The target is the META domain-containing protein from Parapedobacter tibetensis.

Target sequence: MIPFLLQIAGETQENSPVYIRFDKAKGSVNGFSGCNRFFGNFHNQDDYIKFNQLASTRMACAEAHKNKLEQEFLAILRDELLRFDVADQTLNIYKDDKLLLMFGLGPLEAL

Starting nanobody, numbered sequentially along the chain: EVQLQESGGGLVQAGGSLRLSCAASGRTFEIEFIGWFRQAPGKEREFVAEINLVVGVTYYADSVKGRFTISRDNAKNTVYLQMNSLKPEDTAVYYCAAIEFGSPSYGYWGQGTQVTVSS

A model of the two together, with the target as the first chain:
Amino acid sequence: MIPFLLQIAGETQENSPVYIRFDKAKGSVNGFSGCNRFFGNFHNQDDYIKFNQLASTRMACAEAHKNKLEQEFLAILRDELLRFDVADQTLNIYKDDKLLLMFGLGPLEAL
Amino acid sequence: EVQLQESGGGLVQAGGSLRLSCAASGRTFEIEFIGWFRQAPGKEREFVAEINLVVGVTYYADSVKGRFTISRDNAKNTVYLQMNSLKPEDTAVYYCAAIEFGSPSYGYWGQGTQVTVSS
């Protein structure tokens, strides 16, 4: 299953097009940030996670709010010190104990 | 190892409609995007439309917006290109192509299907 973004900075994302995919064997990450595909590397130790060398394709979104969401999402992933946990079929990303990203790990349907 | 097979090409009069199909087989769970490209004689291959198979987001070249619609049938691993209000300028060989997760570009291509629009 592909983790889909459920919340960003406390705001629920209904039917978000944003998803992330991890390849643990390669230490790589890829996904879709709303308008663009993104790629990079990750490393995690204990409950810390760090994303490195994030790059994306350069399509401009037709809708301005999607550009803003994409920039906010990628800026969070580029943060220097993030914590993560997995709870109730979610992947959660924190900065300074503040929940910044929540992804669904299973088939979480809006229906 | 993904295989793509186009169908639905043919001869049609200007103003007419045609639906192309792109059937995917093999390791279809690894496909992130399917797109359509076309190449007219003596011209470079150009992008027509694409669909993100994960979330259903679509993109179109300006020359086809409002006339062409890309869609999918997940149950059949098939992507369609509905082409309406066809013009002689749409005459080309149409190719479907696929991007795998983690790949930067289209790495799998079909053999093409001819579309000819007569005036």

All structures and binding effects described here are computed predictions, not measurements.

Is the predicted effect of Pro104Leu on affinity positive, negative, or null?

Result: Negative. In the binder's CDR3, Pro104 makes a backbone hydrogen bond to target Arg37. The leucine variant has no reliable pose, perhaps because this loop depends on proline's rigidity in the starting design, which remains the current lead.

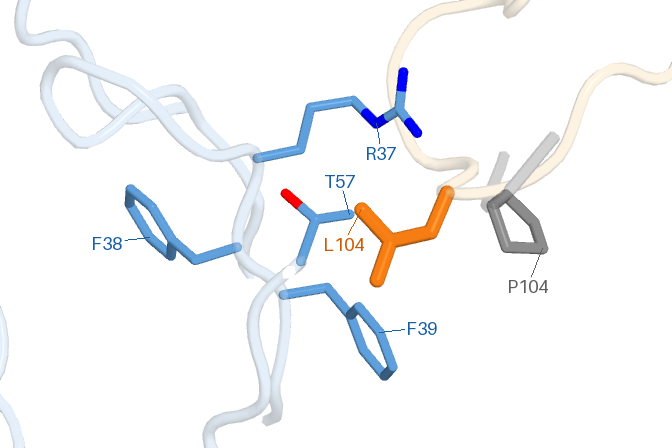
Pro104Leu near target Arg37, Phe38, Phe39 and Thr57, with the old side chain gray, the new one orange and target residues blue. Each close-up shows one of several predicted models, with close polar atoms joined by dashes; some don't hold up in repeat predictions, and the text doesn't count them.

Which predicted bin does Gly102Arg belong in: stronger binder, weaker binder, or no change?

Result: Weaker binder. Gly102 in CDR3 only grazes target Asn30, Arg37 and Phe39, and with arginine the complex cannot be placed with confidence. There may be little room for a side chain here. The mutation is dropped.

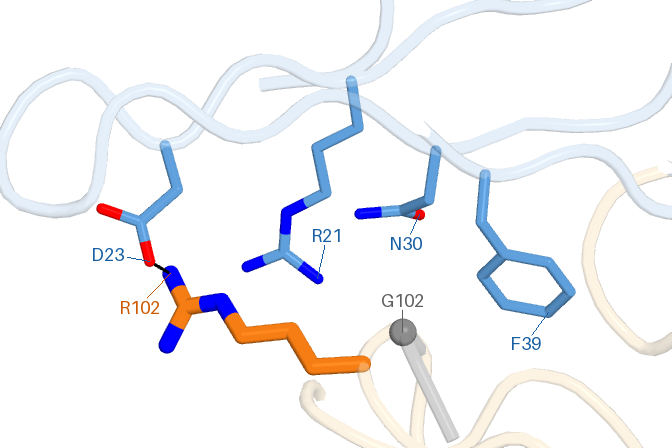
Gly102Arg with target Arg21, Asp23, Asn30 and Phe39.

Is the Glu100Gly variant worth pursuing for predicted binding?

Result: Not for binding; it is about unchanged. Glu100 in CDR3 merely brushes target Arg37, and glycine makes no lasting contact, so the acid probably contributes little. The current lead stays.

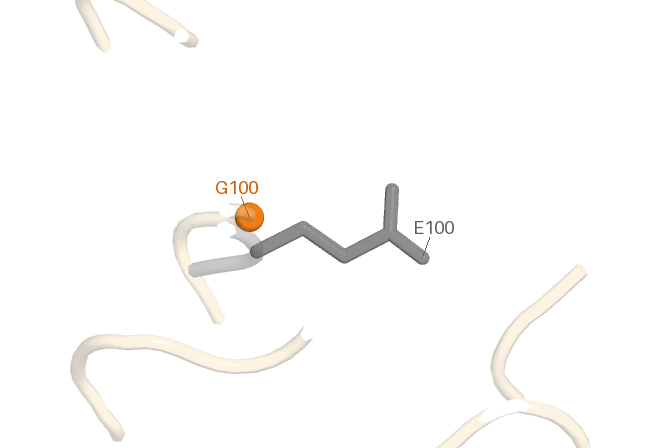
Glu100Gly, with no target residue close enough to draw.

How does Glu32Ile + Asn52Trp + Phe101Val look for modelled binding?

Result: Poor; it deteriorates sharply. Binder Glu32 (CDR1) and Asn52 (CDR2) both hydrogen-bond to target Tyr19, Glu32 also forms a salt bridge with target Arg37, and Phe101 (CDR3) rests against target Ile2 and Arg21. The rejected variant has no dependable pose. Losing both polar partners of Tyr19 is a plausible cause, but the mutations cannot be separated.

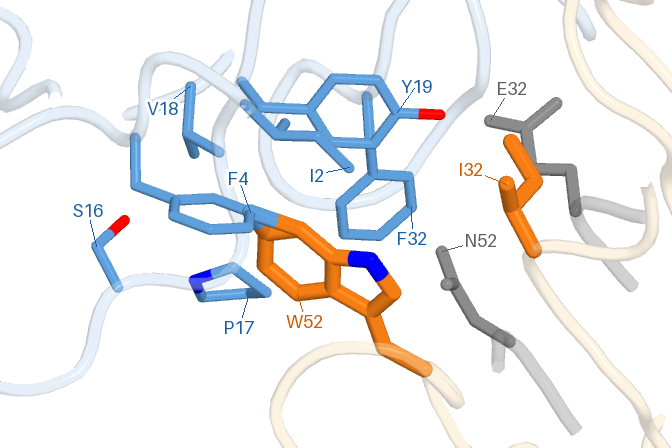
Asn52Trp and Glu32Ile with target residues including Ile2, Phe4, Tyr19 and Phe32.

Would Phe33Met + Ile99Asp be expected to make this binder worse or better?

Result: Better. In CDR1, Phe33 lies against target Phe32 and Arg37, whereas the more flexible methionine keeps only Arg37. In CDR3, Asp99 replaces isoleucine's nonpolar contact with that arginine by a salt bridge. Binder Glu32 also settles against Arg37, while Pro104 loses its hydrogen bond. Either mutation could supply the gain, and the pair becomes the current lead.

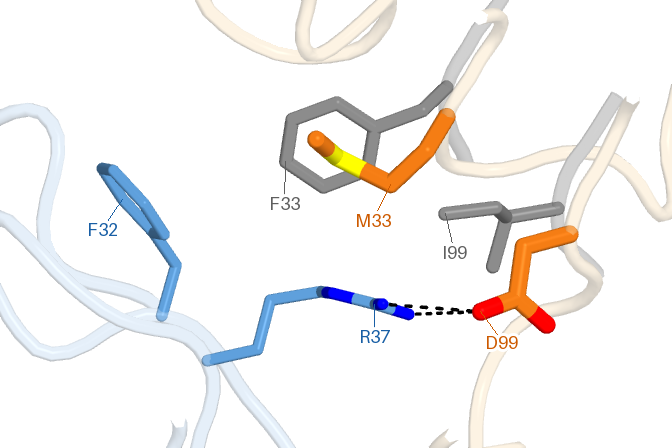
Phe33Met and Ile99Asp with target Phe32 and Arg37.

Going by the predictions, should Asp99Ala + Pro104Leu + Tyr106Phe be avoided?

Result: No, it boosts predicted binding and becomes the current lead. All three sit in CDR3. Pro104 leans only on target Phe39, but Leu104 makes a backbone hydrogen bond to target Arg37 and nestles among Arg37, Phe38, Phe39, Ala55, Ser56 and Thr57. Ala99 and Phe106 only skim Arg37, which loses its salt bridges to binder Asp99 and Glu32. Burying the leucine may outweigh those losses, but since Pro104Leu alone hurt the starting design, any benefit seems to depend on the surrounding residues.

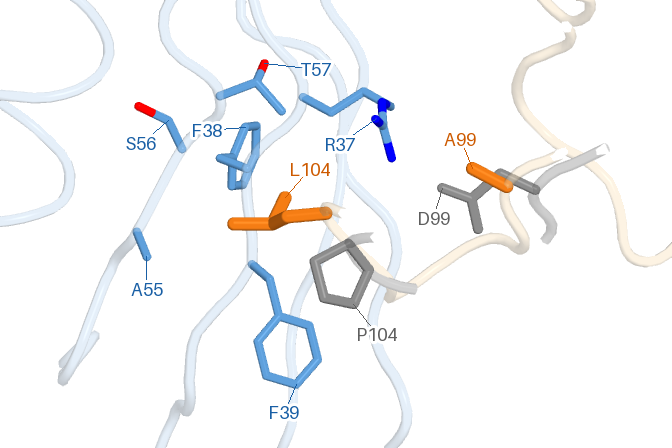
Pro104Leu and Asp99Ala with target Arg37 to Phe39 and Ala55 to Thr57.

Is the computed effect of Met33Phe + Leu104Ile on affinity positive, negative, or null?

Result: Strongly negative. In the current lead, Met33 touches target Arg37 and Leu104 fills the site beside it. The variant yields no trustworthy pose and is discarded. Isoleucine branches closer to the backbone and may fit badly, though the returning phenylalanine could equally be responsible.

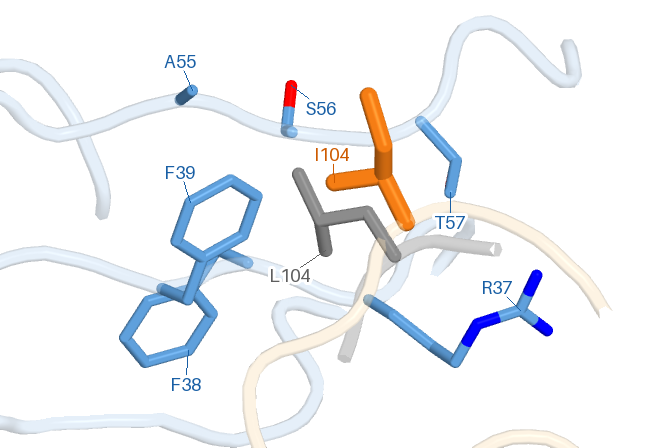
Leu104Ile with target Arg37 to Phe39 and Ala55 to Thr57.

Where do the predictions put Ser105Asp: stronger binder, weaker binder, or no change?

Result: Essentially no change. Serine and aspartate at this CDR3 position both hardly reach target Arg37, so the added charge finds no firm partner. Binder Tyr59 also loses its hold on target Cys35, at no evident cost. The current lead keeps Ser105.

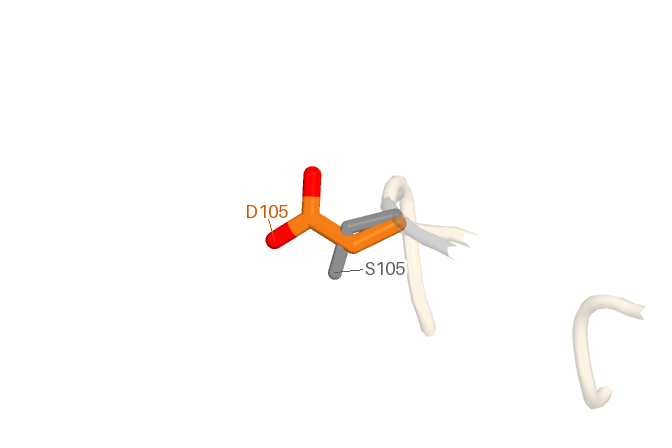
Ser105Asp, with no target residue near enough to appear.

Is the Tyr59Gly variant worth pursuing for computed binding?

Result: Yes, it is predicted to bind better and becomes the current lead. Tyr59 in CDR2 hydrogen-bonds to the backbone of target Cys35 and lies against Cys35, Met59 and Cys61, while glycine only grazes Met59. Other CDR2 residues gain contacts, however: Glu50 with target Met59, Asn52 with target Phe32, and Val57 with target Pro17. Removing the bulky ring probably lets the loop sit closer.

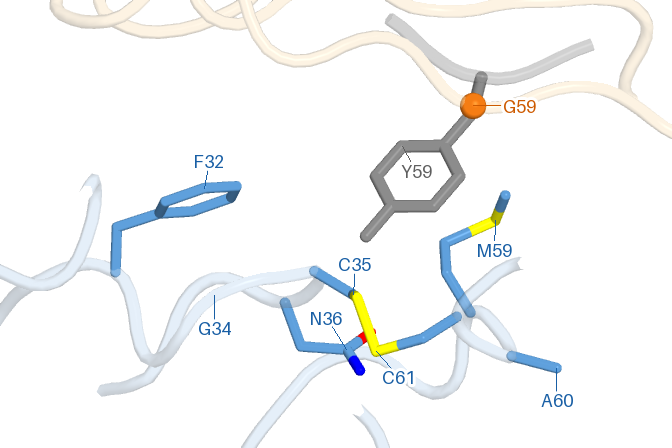
Tyr59Gly with target residues including Phe32, Cys35, Met59 and Cys61.

How does Ser103Asp look for predicted binding?

Result: Promising: it improves, and this variant is now the current lead. Both residues at this CDR3 position hydrogen-bond to target Arg37 through the backbone, so the contacts do not explain the gain. A negative charge may suit the arginine's neighborhood, although no salt bridge appears.

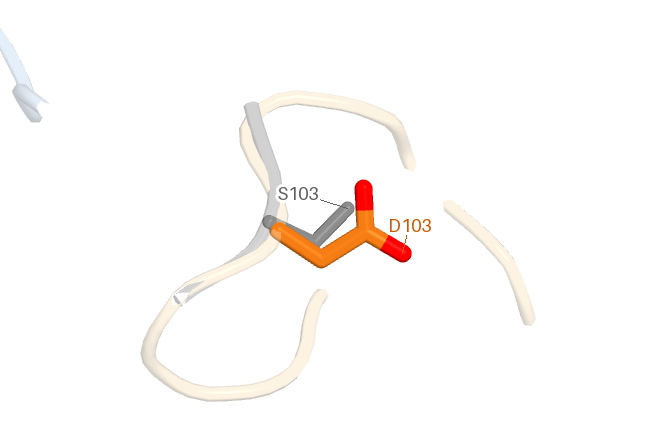
Ser103Asp, with no target residue within drawing range.

Hypothetically, would Met33Phe + Asp103Ser + Leu104Lys make modelled binding worse or better?

Result: Much worse. Binder Phe33 regains target Phe32, and Ser103 keeps the backbone bond to target Arg37. Lys104, however, retains only target Phe39 from leucine's contacts, and binder Glu32, Asn52 and Val57 lose some packing. A charged side chain probably suits leucine's site poorly, though the other mutations may share the cost. None is kept.

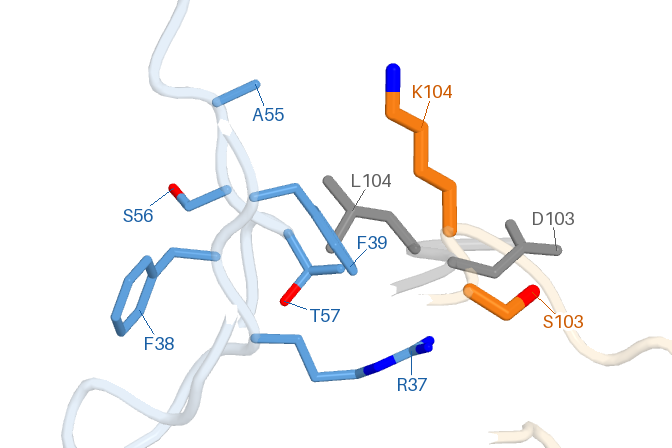
Leu104Lys and Asp103Ser with target Arg37 to Phe39 and Ala55 to Thr57.

Should Thr28Val + Glu32Tyr be avoided, according to the predictions?

Result: Yes, expected binding drops steeply, and the current lead stands. Both positions are in CDR1, where Thr28 has no regular target contact but Glu32 hydrogen-bonds to target Tyr19 and lies along Arg37. No pose is reliable for the variant. Replacing the acid with a large neutral ring is the likelier cause.

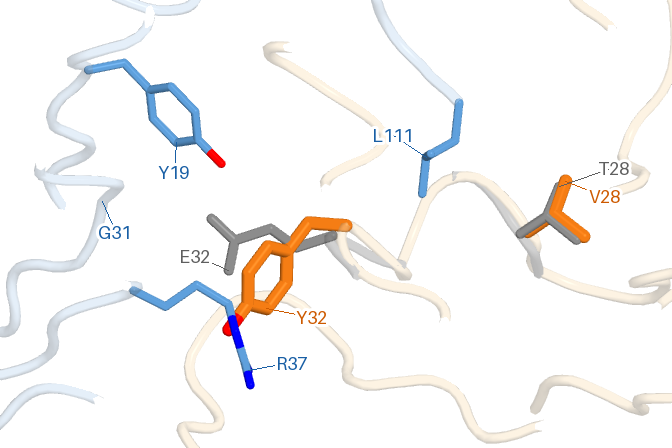
Glu32Tyr and Thr28Val laid onto the earlier design's pose, with target Tyr19, Gly31, Arg37 and Leu111.

Is the modelled effect of Phe29Tyr + Met33Phe on affinity positive, negative, or null?

Result: Strongly negative, so neither is retained. CDR1 position 29 makes no steady target contact with either ring. Phe33 adds contact with target Phe32, but binder Asn52 loses that same residue and Val54 loses target Phe4. The phenylalanine may crowd CDR2 away, although an indirect effect of Tyr29 is also possible.

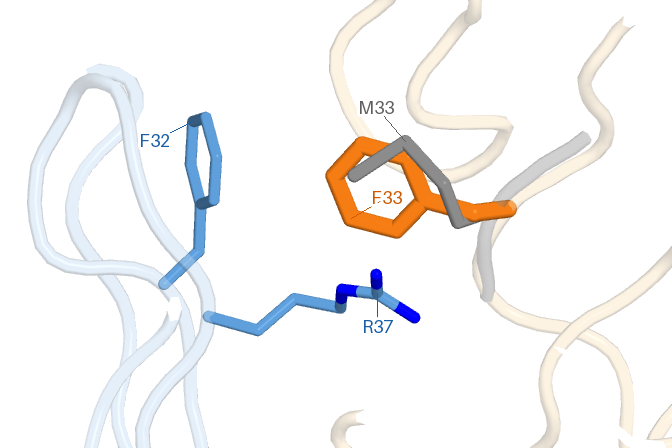
Met33Phe with target Phe32 and Arg37.

Which predicted bin fits Ile31Phe + Val55Leu + Gly102Thr: stronger binder, weaker binder, or no change?

Result: Weaker binder, by a wide margin. Val55 in CDR2 sits among target Phe4, Pro17, Tyr19 and Phe32, while Ile31 in CDR1 has no steady contact and Gly102 skims target Asn30 and Phe39. Every mutation adds bulk, so crowding is plausible, but the pose is too uncertain to say where. The current lead is unchanged.

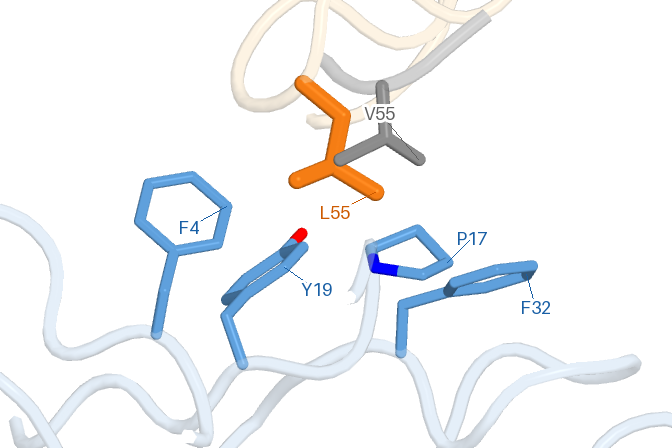
Val55Leu with target Phe4, Pro17, Tyr19 and Phe32.

Is the Gly102Asn variant worth pursuing for predicted binding?

Result: No, it is expected to bind worse and is set aside. Where glycine hardly touches, Asn102 hydrogen-bonds to target Asn30 and presses on Phe39. Binder Glu32 also regains its salt bridge with target Arg37, and Glu100 adds a backbone bond to it. These gains leave the decline unexplained; the loop may need a backbone shape that glycine adopts most easily.

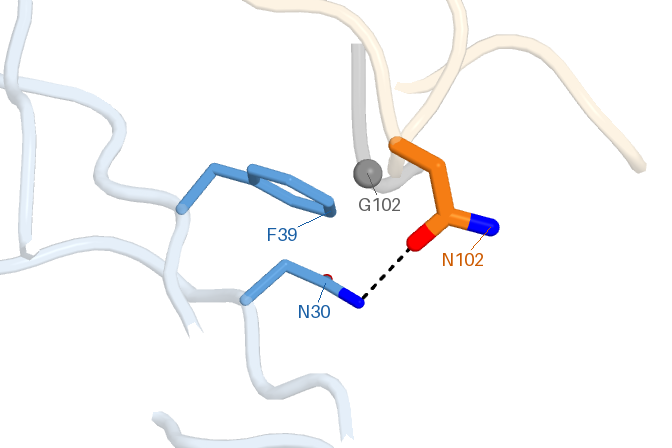
Gly102Asn with target Asn30 and Phe39.

How does Met33Phe + Asp103Ser + Leu104Pro look for computed binding?

Result: Poor; it deteriorates greatly, and these returns to starting residues are rejected. Binder Phe33 again reaches target Phe32 and Ser103 keeps its backbone bond, but Pro104 holds only target Phe39, losing the hydrogen bond to Arg37. Binder Glu32 and Asn52 lose packing too. Vacating leucine's site probably contributes, alongside the other reversals.

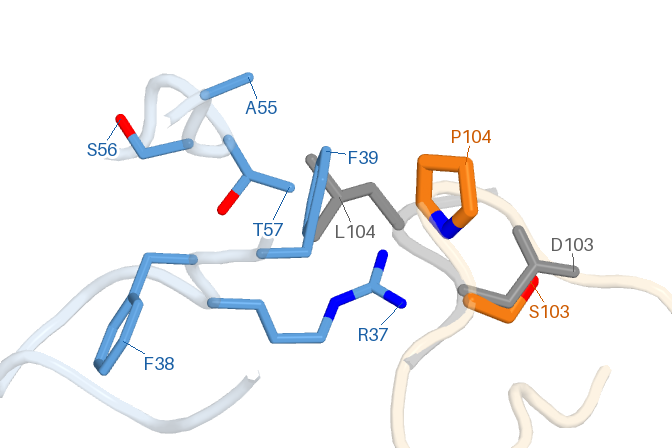
Leu104Pro and Asp103Ser with target Arg37 to Phe39 and Ala55 to Thr57.

Would Glu32Gln be expected to make this binder worse or better?

Result: Much worse, so Glu32 stays. Glutamine preserves the size of the CDR1 residue that contacts target Tyr19 and Arg37, yet the variant has no convincing pose. This suggests that the negative charge matters, even without a salt bridge in the current lead.

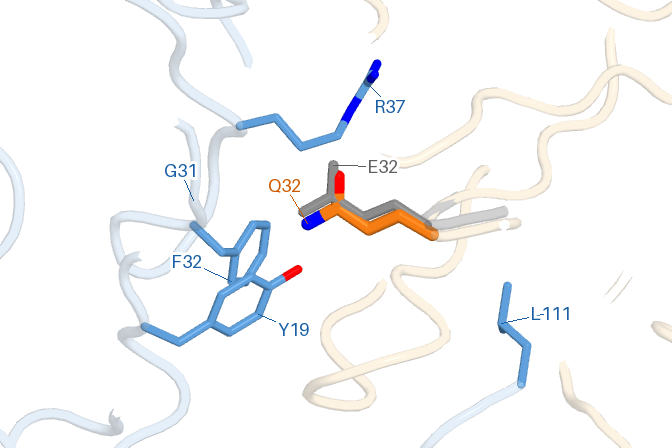
Glu32Gln laid onto the earlier design's pose, with target residues including Tyr19, Phe32 and Arg37.

On predicted binding, should Glu32Val be avoided?

Result: Yes, it falls sharply, and the mutation is discarded. Valine has neither the charge to complement target Arg37 nor a side chain that can hydrogen-bond to target Tyr19, which may be why the pose again becomes unreliable.

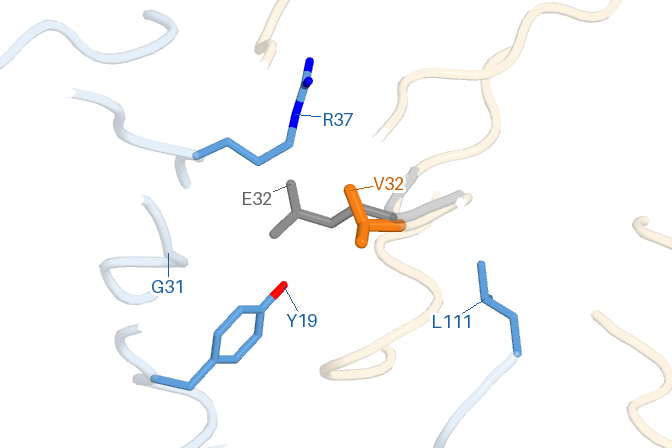
Glu32Val laid onto the earlier design's pose, with target Tyr19, Gly31, Arg37 and Leu111.

Is the predicted effect of Phe29Met + Asn52Gln on affinity positive, negative, or null?

Result: Strongly negative, and the current lead holds. Binder Gln52 keeps asparagine's hydrogen bond to target Tyr19 and its contact with Phe32, and binder Phe101 even gains Tyr19. Position 29 has no lasting contact before or after. The contacts offer no explanation, though a longer amide could strain CDR2, or Phe29 could support CDR1 from within.

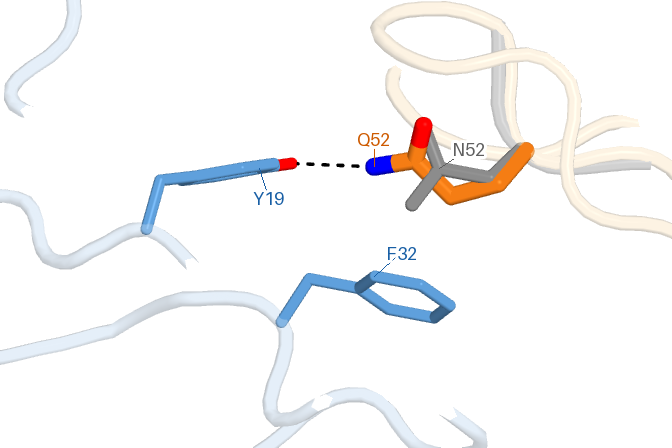
Asn52Gln with target Tyr19 and Phe32.

The best design overall is the lead established by Ser103Asp. It differs from the start by Phe33Met + Tyr59Gly + Ile99Ala + Ser103Asp + Pro104Leu + Tyr106Phe, has a confidently modelled interface and is predicted to bind far better.

Final sequence: EVQLQESGGGLVQAGGSLRLSCAASGRTFEIEMIGWFRQAPGKEREFVAEINLVVGVTGYADSVKGRFTISRDNAKNTVYLQMNSLKPEDTAVYYCAAAEFGDLSFGYWGQGTQVTVSS

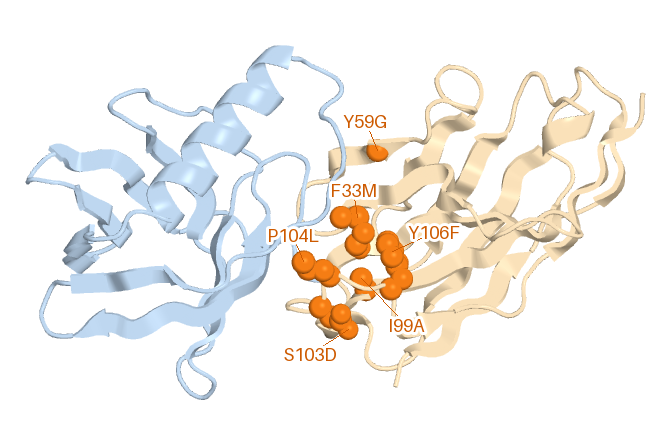
The whole final complex, with the target pale blue, the binder pale orange and side chains that differ from the start as orange spheres.

The predictions favor a binder that engages the target strands carrying Tyr19 and Arg37. At Tyr19, they favor hydrogen bonds from binder Glu32 and Asn52, with compact, nonpolar Val54, Val55 and Val57 covering the surrounding patch of target Ile2, Phe4, Pro17 and Phe32. At Arg37, they favor Glu32 and flexible Met33 alongside, plus backbone hydrogen bonds from Asp103 and Leu104. Given the accompanying mutations, that leucine fits between target Phe39 and the Ala55 to Thr57 loop. Binder Phe101 against target Arg21, and Glu50 and framework Phe47 against target Met59, complete the interface.

The predictions also favor glycine at binder positions 59 and 102, even over residues that touch the target more. They argue against removing the acid at position 32 and, less firmly because those mutations came in combinations, against restoring Phe33, enlarging Asn52 or Val55, or replacing Leu104.